Biochemist: What surface does this antibody Fv cover on its target, the tail assembly chaperone E/41/14-like protein from Camelimonas lactis?

The target sequence: MNSVTLSKPVTVSGQTYTTLTLREPKARDLLAGDHVTGETRKSYALMASLCDVELAVIEELALPDLQAVSEAFAAAMGNGQPPAGAGASQ

The starting heavy and light chains: VH: QVQLVQSGAEVKKPGSSVKVSCKASGGTLGNSTVGWVRQAPGQGLEWVGSVNPSSGFTNYARKFQGRVTITADKSSNIAYMELTSLRFEDTAVYYCARRGLDEDSGLYGFLSGAMDVWGQGTTVTVSS VL: QSALTQPPSASGSPGQSVTISCTGTYNDLEGFFYYSWYQQHAGKVPKLMIFEDNVRPSGVPDRFSGSKSGNTASLTVSGLQAEDEADYYCSSLGLLTQRYVFGGGTKLTVL

This is the structural model for those sequences.
């Protein structure tokens, strides 16, 4: 499991997120973008699927937090090496 | 205005290792991913790998996996690239470059991964 | 070989326009959707000219413009000047992989 602590919490649909946790990917996660318009938004939909959150949560992230989530997503999909416990500190 | 200053030229034998440093001055590496890009004589630009000093995330081009280690020391503002088992074809200029993600820089290259600040380059020559 | 293909050379006369293409091998799972362009004069470090397909950093002349159609990005240099003679590289970041790629480069000659 891989978690990202948000430097700026996000509130969507009345729920506030301070941490996003990425689960191990399943084949269905690759389908998360099928009903989403726009290539960037399709990519964010895949990230949202692994985080088990609405797409809007990813869309509302501050850019440093989006970078951390994108890195965690890449690592979960087998690209690159995850942070060695030195994670999302500033 | 941030500048990236790299360590000096290196002459190495095949089978040895080289470690190139990249220090930020006039600013910090902080939240900016550092990429390493090399250019062999008469050739194009080739991405070697990158590190995010804030998260510690690293990623390497597939052809270098197993031979390259890229690190960053956030407290000293220095990033490093170490390439092992050197071959003649590793002769190149090695650049470090900063990814433009900082809102204060006024450059948002997040989607394209734009590298807005480049070091002066470090020539590594592999010769017997 | 690069996943981004550029012509090895391009040329034009002063005052003309030249367009350099950069064609990617598209893969949804990598996310090479957005492109940057770099200029490199002989013996110099690369300089960012365009990012996110069509945005100019501060200080880049507006005669440099970028566009994209499908998986082909284009850099257009209008009002060609002698100092535009350089190598030009396209680049992209895989949004889903966090891997970079550079095109093979295009040598622009001003005749």
């Amino acid at each position: 499991m891989n978690s990202v602590t948000l430097s700026k919490p996000v509130t969507v649909s009345g729920q506030t997120y301070t941490t996003l946790t990425l689960r191990e990917p399943k084949a269905r996660d690759l389908l998360a973008g099928d009903h989403v318009t726009g290539e960037t938004r399709k990519s964010y939909a895949l990230m949202a699927s692994l985080c088990d959150v609405e797409l809007a949560v990813i869309e509302e992230l501050a850019l440093p937090d989006l970078q951390a989530v994108s890195e965690a997503f890449a690592a979960a999909m087998g690209n690159g090496q995850p942070p060695a416990g030195a994670g999302a500190s500033q | 205005q941030v500048q990236l200053v790299q360590s000096g030229a290196e002459v190495k034998k095949p089978g040895s290792s080289v470690k190139v440093s990249c220090k930020a001055s006039g600013g910090t590496l902080g939240n900016s991913t550092v990429g390493w890009v090399r250019q062999a004589p008469g050739q194009g630009l080739e991405w070697v790998g990158s590190v995010n000093p804030s998260s510690g995330f690293t990623n390497y081009a597939r052809k270098f996996q197993g031979r390259v280690t890229i690190t960053a020391d956030k407290s000293s503002n220095i990033a490093y690239m170490e390439l092992t088992s050197l071959r003649f074809e590793d002769t190149a200029v090695y650049y470090c470059a900063r990814r433009g993600l900082d809102e204060d820089s006024g450059l948002y290259g997040f989607l394209s991964g734009a590298m807005d600040v480049w070091g002066q380059g470090t020539t590594v020559t592999v010769s017997s | 070989q690069s996943a981004l293909t550029q012509p090895p050379s391009a040329s034009g006369s002063p005052g003309q326009s030249v367009t350099i293409s950069c064609t990617g091998t598209y893969n949804d799972l990598e996310g090479f959707f957005y492109y940057s362009w770099y200029q490199q004069h002989a013996g110099k470090v690369p300089k960012l000219m365009i990012f996110e397909d069509n945005v100019r950093p501060s200080g880049v002349p507006d005669r440099f413009s970028g566009s994209k159609s499908g998986n082909t990005a284009s850099l257009t240099v209008s009002g060609l000047q002698a100092e535009d003679e350089a190598d030009y590289y396209c680049s992209s970041l895989g949004l889903l992989t966090q891997r970079y790629v550079f095109g093979g480069g295009t040598k622009l000659t001003v005749l």

Structural biologist: A mostly helical face, including target E39, T40 and L63 to A74, plus the loop at N79 to Q81. Numbering is sequential along each chain, with no antibody scheme. All structures and outcomes here come from a model's predictions, and none is measured in a lab.

Biochemist: What does heavy-chain L29F + light-chain F33Y do?

Structural biologist: L29 has no stable target contact, while F33 rests against target E39. Predicted binding is improved, so this mutant becomes the parent. F29 still makes no contact, and Y33 stays on E39. Light-chain D28 no longer sits close to E39, which may relieve repulsion between the two acids.

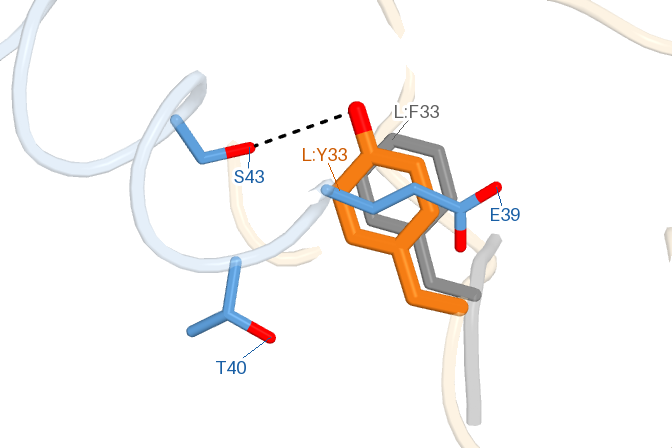
Light-chain F33Y near target E39, T40 and S43, with the old side chain gray, the new one orange and target residues blue. Dashes in these pictures mark polar contacts in a single prediction; only those that persist from model to model count as bonds in the text.

Biochemist: And heavy-chain T58Y + Y108F?

Structural biologist: T58 makes a backbone-to-backbone hydrogen bond with target Q81, and Y108 has no steady contact in this parent. The mutant comes out behind in the prediction. Y58 keeps the bond and adds packing on Q81, but neighbouring heavy-chain N59 loses its hold on target G80, perhaps outweighing the gains.

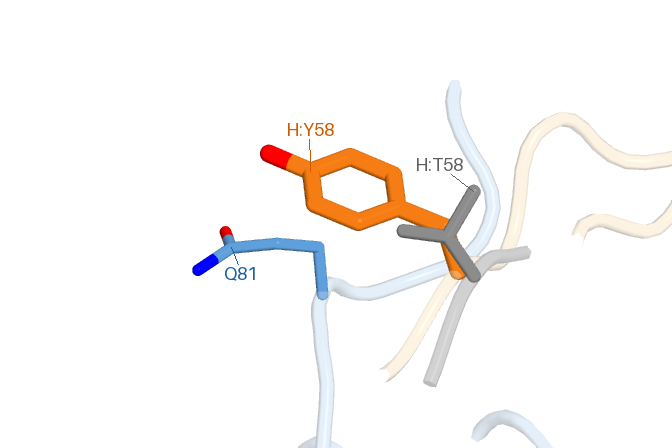
Heavy-chain T58Y beside target Q81.

Biochemist: What about heavy-chain F110W + light-chain Q98T?

Structural biologist: F110 lies against target L63, L66 and Q67. Q98 hydrogen-bonds to Q67 and contacts S70 and A74. Predicted affinity is far lower. W110 leaves both leucines, touching Q67 and S70, and the shorter T98 loses the hydrogen bond. Either loss could be responsible.

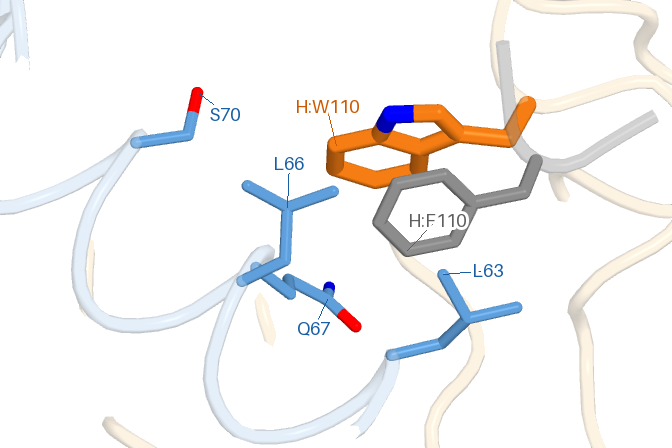
Heavy-chain F110W among target L63, L66, Q67 and S70.

Biochemist: How does heavy-chain L101I + light-chain L93F fare?

Structural biologist: L101 leans on target Q67, and L93 has no lasting contact. The pair is predicted to be advantageous and is carried forward. I101 only grazes Q67 and F93 adds no contact, but heavy-chain L111 now meets target T40, light-chain L95 meets S70, and light-chain L96 meets M47. The benefit may be indirect, through better-seated loops.

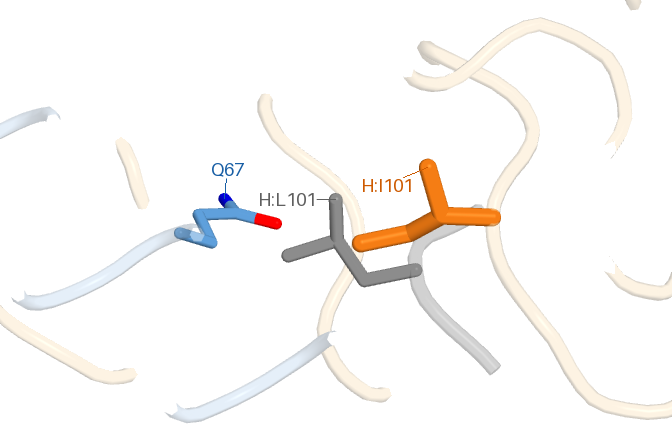
Heavy-chain L101I beside target Q67.

Biochemist: What happens with heavy-chain F57R + L111K?

Structural biologist: F57 spans target E71, G80 and Q81, and L111 touches T40. This mutant is less likely to bind, by the model. The binder shifts position: R57 keeps E71 and reaches target N2 and A72 but leaves the loop, K111 loses T40, and heavy-chain F110 loses L63. Flexible, charged side chains may substitute poorly for this hydrophobic packing.

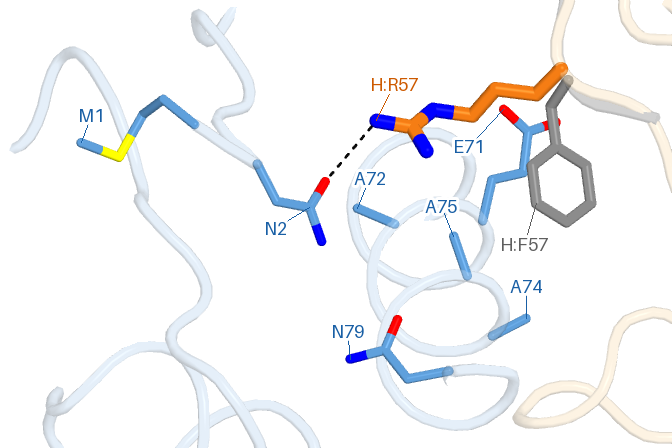
Heavy-chain F57R with target N2, E71 and A72.

Biochemist: And heavy-chain F57Y + light-chain L95F?

Structural biologist: F57 has those same three partners, and L95 contacts target M47 and S70. Predicted binding is essentially unchanged, so the parent stays. Y57 retains E71 and Q81, while F95 retains S70 and trades M47 for L66. Both rings seem to preserve enough of the packing.

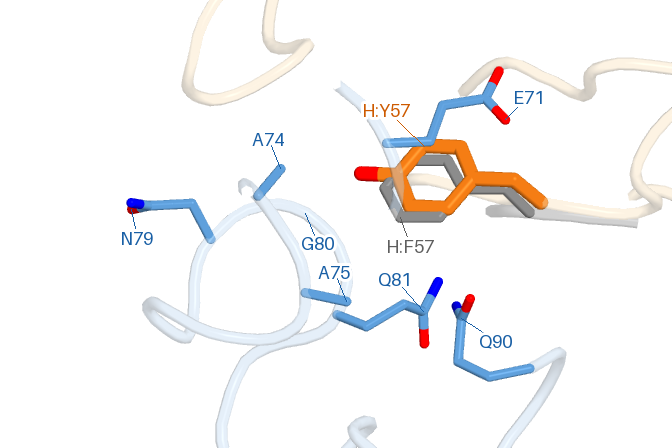
Heavy-chain F57Y near target E71, G80 and Q81.

Biochemist: What comes of heavy-chain T33I + N59I?

Structural biologist: T33 only brushes target Q67 and E71, while N59 sits on G80 and hydrogen-bonds to its backbone. The mutant comes out ahead in the prediction and becomes the parent. I33 packs against Q67, and I59 against N79 and G80. Added nonpolar contact plausibly repays the lost bond, though neither replacement can be credited alone.

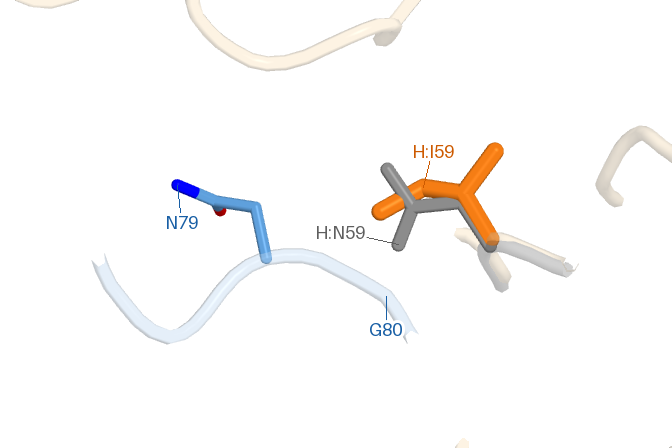
Heavy-chain N59I beside target N79 and G80.

Biochemist: How about heavy-chain F57N + light-chain D28Y?

Structural biologist: F57 bridges target E71 and the loop, and D28 has no steady partner. The pair is predicted to be tolerated, without displacing the parent. N57 gives up the packing but hydrogen-bonds to E71. Y28 hydrogen-bonds to target D34 and the L30 backbone and contacts G33, K42 and L46, so a gain there may mask a loss.

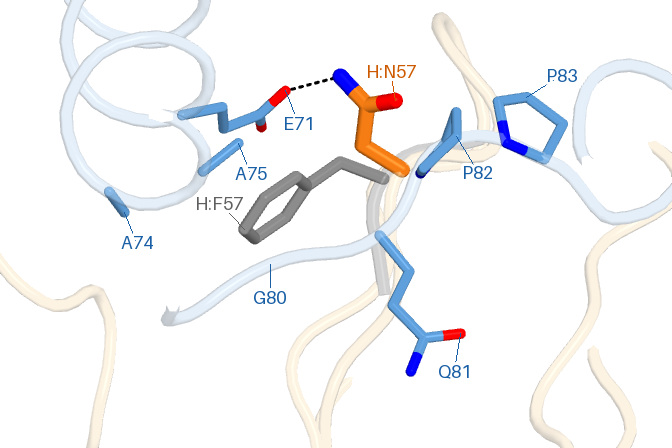
Heavy-chain F57N near target E71, G80 and Q81.

Biochemist: What does heavy-chain I59V + D102Q give?

Structural biologist: I59 covers target N79 and G80, and D102 scarcely reaches P64. Predicted affinity is about level, and the parent stands. V59 keeps only G80, while Q102 settles against P64 and heavy-chain I101 gains target L63. These small changes may cancel.

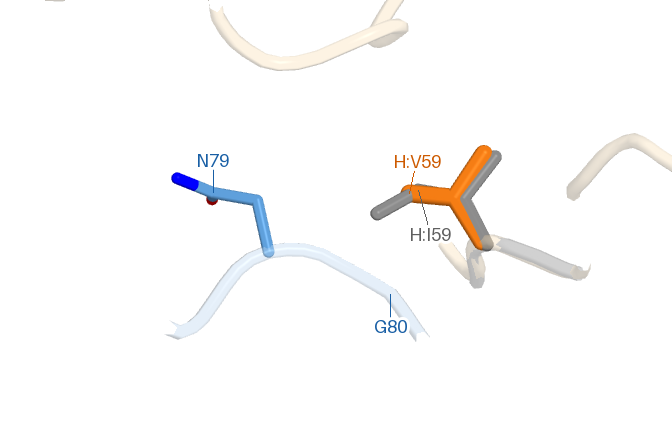
Heavy-chain I59V beside target N79 and G80.

Biochemist: And heavy-chain T58S + light-chain L95R?

Structural biologist: T58 has its backbone bond to target Q81, and L95 rests on S70. The combination is predicted to be damaging. S58 keeps the bond, but R95 moves to target S43. Light-chain Q98 loses a hydrogen bond to S70 and heavy-chain L111 loses T40, suggesting that the arginine unsettles its surroundings.

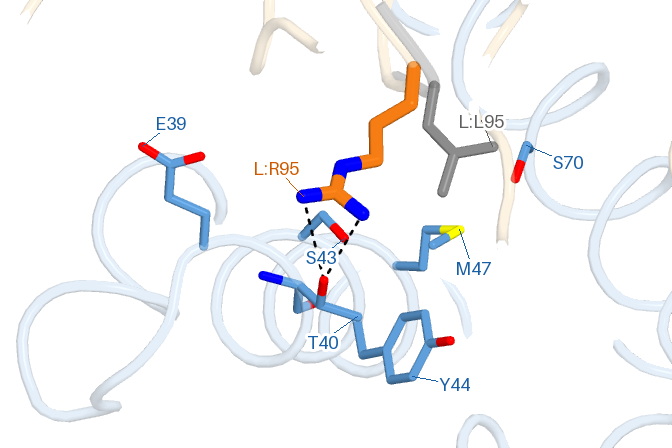
Light-chain L95R near target S43, M47 and S70.

Biochemist: What is the effect of heavy-chain G56N + F57D?

Structural biologist: G56 skims target Q81, P82 and P83, and F57 lies on E71, G80 and Q81. Predicted binding is greatly reduced. The model cannot place the binder reliably, so there are no new contacts to interpret. An aspartate near E71 could be repelled, but that is conjecture.

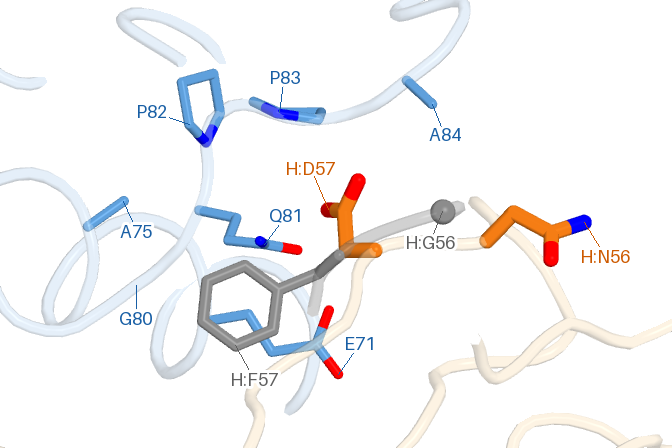
Heavy-chain G56N + F57D near target E71 and G80 to P83.

Biochemist: How does heavy-chain I59G + light-chain D28V do?

Structural biologist: I59 touches target N79 and G80, while D28 has no regular contact. The mutant is about as likely to bind as the parent, by the model, and is not adopted. G59 hardly reaches G80, but V28 finds target K42 and light-chain L96 gains L46. Either those compensate, or I59 is dispensable.

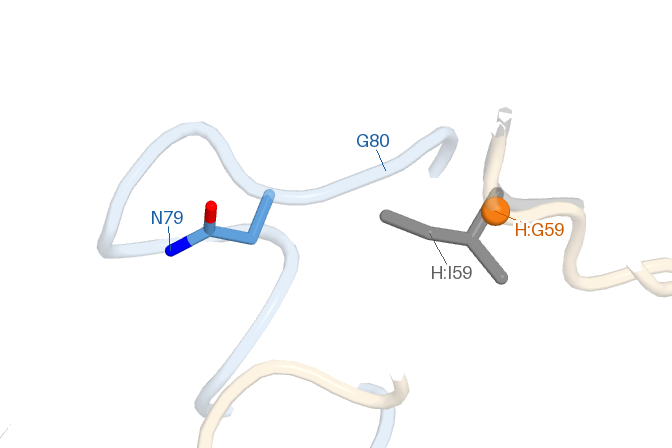
Heavy-chain I59G beside target N79 and G80.

Biochemist: And heavy-chain I59L + light-chain L96F?

Structural biologist: I59 sits on target N79 and G80, and L96 nestles among S43, M47 and F73. This one comes out far behind in the prediction. L59 keeps both contacts, while F96 trades S43 for L46. Light-chain L95 and Q98 lose their links to target S70, and light-chain T97 loses N79. I suspect the bulkier ring displaces its own loop.

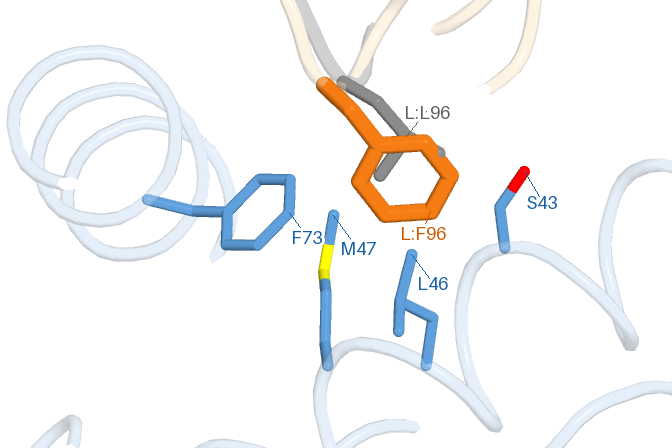
Light-chain L96F among target S43, L46, M47 and F73.

Biochemist: What about heavy-chain F57T + light-chain L95M?

Structural biologist: F57 contacts target E71, G80 and Q81, and L95 contacts S70. Predicted affinity is lower. T57 hydrogen-bonds to E71 but leaves the loop, and M95 turns to target Y44. As with L95R, the light-chain Q98 bond to S70 and the heavy-chain L111 contact with T40 disappear. Staying on S70, as leucine and phenylalanine do, may matter.

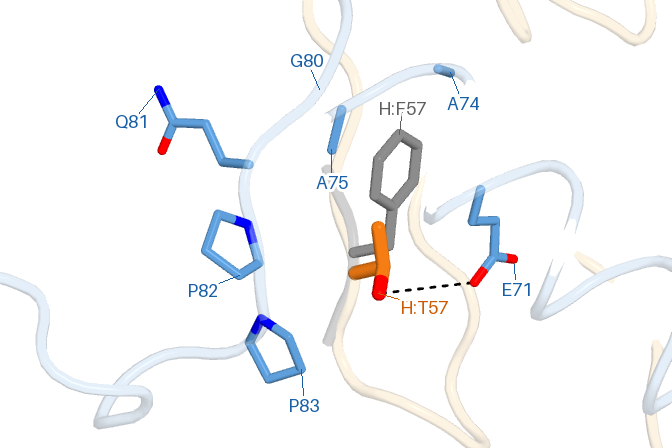
Heavy-chain F57T near target E71, G80 and Q81.

Biochemist: What follows from heavy-chain G56A + light-chain Y33L?

Structural biologist: G56 lightly touches target Q81 to P83, and Y33 leans on E39. The replacements are predicted to be tolerated, and the parent remains. A56 meets P83 and L33 still contacts E39, so that contact apparently needs no ring.

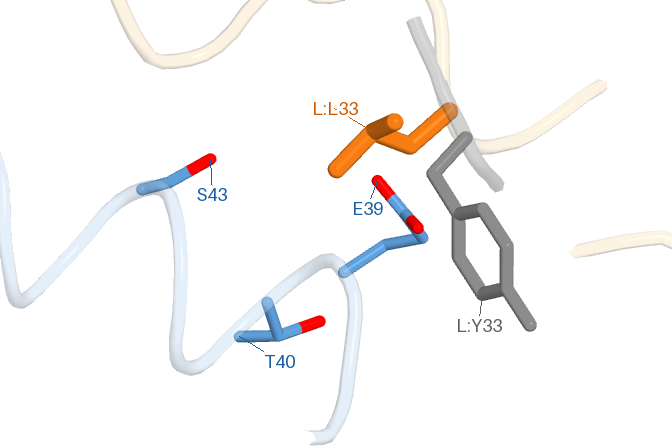
Light-chain Y33L near target E39, T40 and S43.

Biochemist: And heavy-chain N52H + light-chain Y26N?

Structural biologist: N52 packs against and hydrogen-bonds to target E71, while Y26 has no stable contact in this parent. Predicted binding is practically unchanged. H52 keeps both interactions, probably because histidine can also donate a hydrogen bond, and N26 makes no steady contact either.

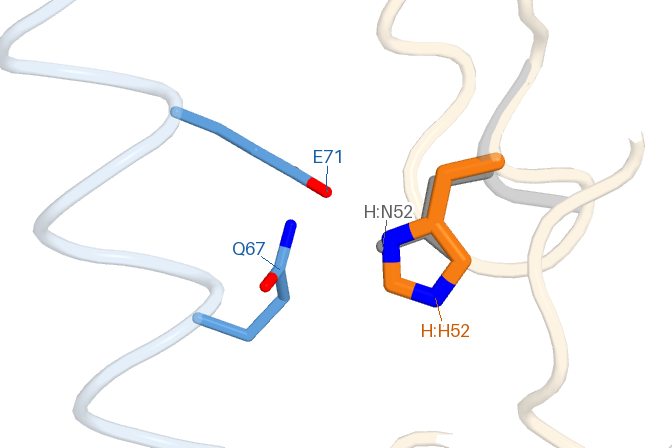
Heavy-chain N52H beside target Q67 and E71.

Biochemist: Which design is best overall?

Structural biologist: The parent carrying heavy-chain L29F + T33I + N59I + L101I and light-chain F33Y + L93F. Its predicted binding is far better than the starting design's, with a confidently modelled interface.

Its sequences: VH: QVQLVQSGAEVKKPGSSVKVSCKASGGTFGNSIVGWVRQAPGQGLEWVGSVNPSSGFTIYARKFQGRVTITADKSSNIAYMELTSLRFEDTAVYYCARRGIDEDSGLYGFLSGAMDVWGQGTTVTVSS VL: QSALTQPPSASGSPGQSVTISCTGTYNDLEGFYYYSWYQQHAGKVPKLMIFEDNVRPSGVPDRFSGSKSGNTASLTVSGLQAEDEADYYCSSFGLLTQRYVFGGGTKLTVL

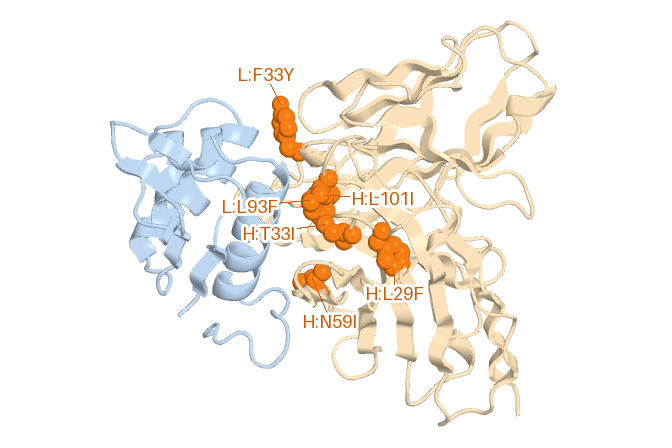
The final complex, with the target pale blue, the binder pale orange and side chains differing from the start as orange spheres.

Biochemist: So what does this target want from a binder?

Structural biologist: The predictions favor hydrophobic packing around a core of hydrogen bonds. Heavy-chain F110 covers target L63, L66 and Q67, with heavy-chain I33 and I101 also against Q67. Light-chain L96 fits among target S43, M47 and F73, and light-chain 95 suits leucine or phenylalanine against S70. Target Q67 bonds to heavy-chain R99 and light-chain Q98, while E71 takes donors at heavy-chain 52 and 55. The target loop pairs with the backbone of heavy-chain 58, beside preferably an aromatic ring at 57; heavy-chain 59 seems more forgiving.

They disfavor larger rings at heavy-chain 110 or light-chain 96, shortening light-chain Q98, charges at heavy-chain 57 or 111, arginine or methionine at light-chain 95, and perhaps an acid close to target E39. Every replacement comes with a partner, so each single-position preference remains an inference.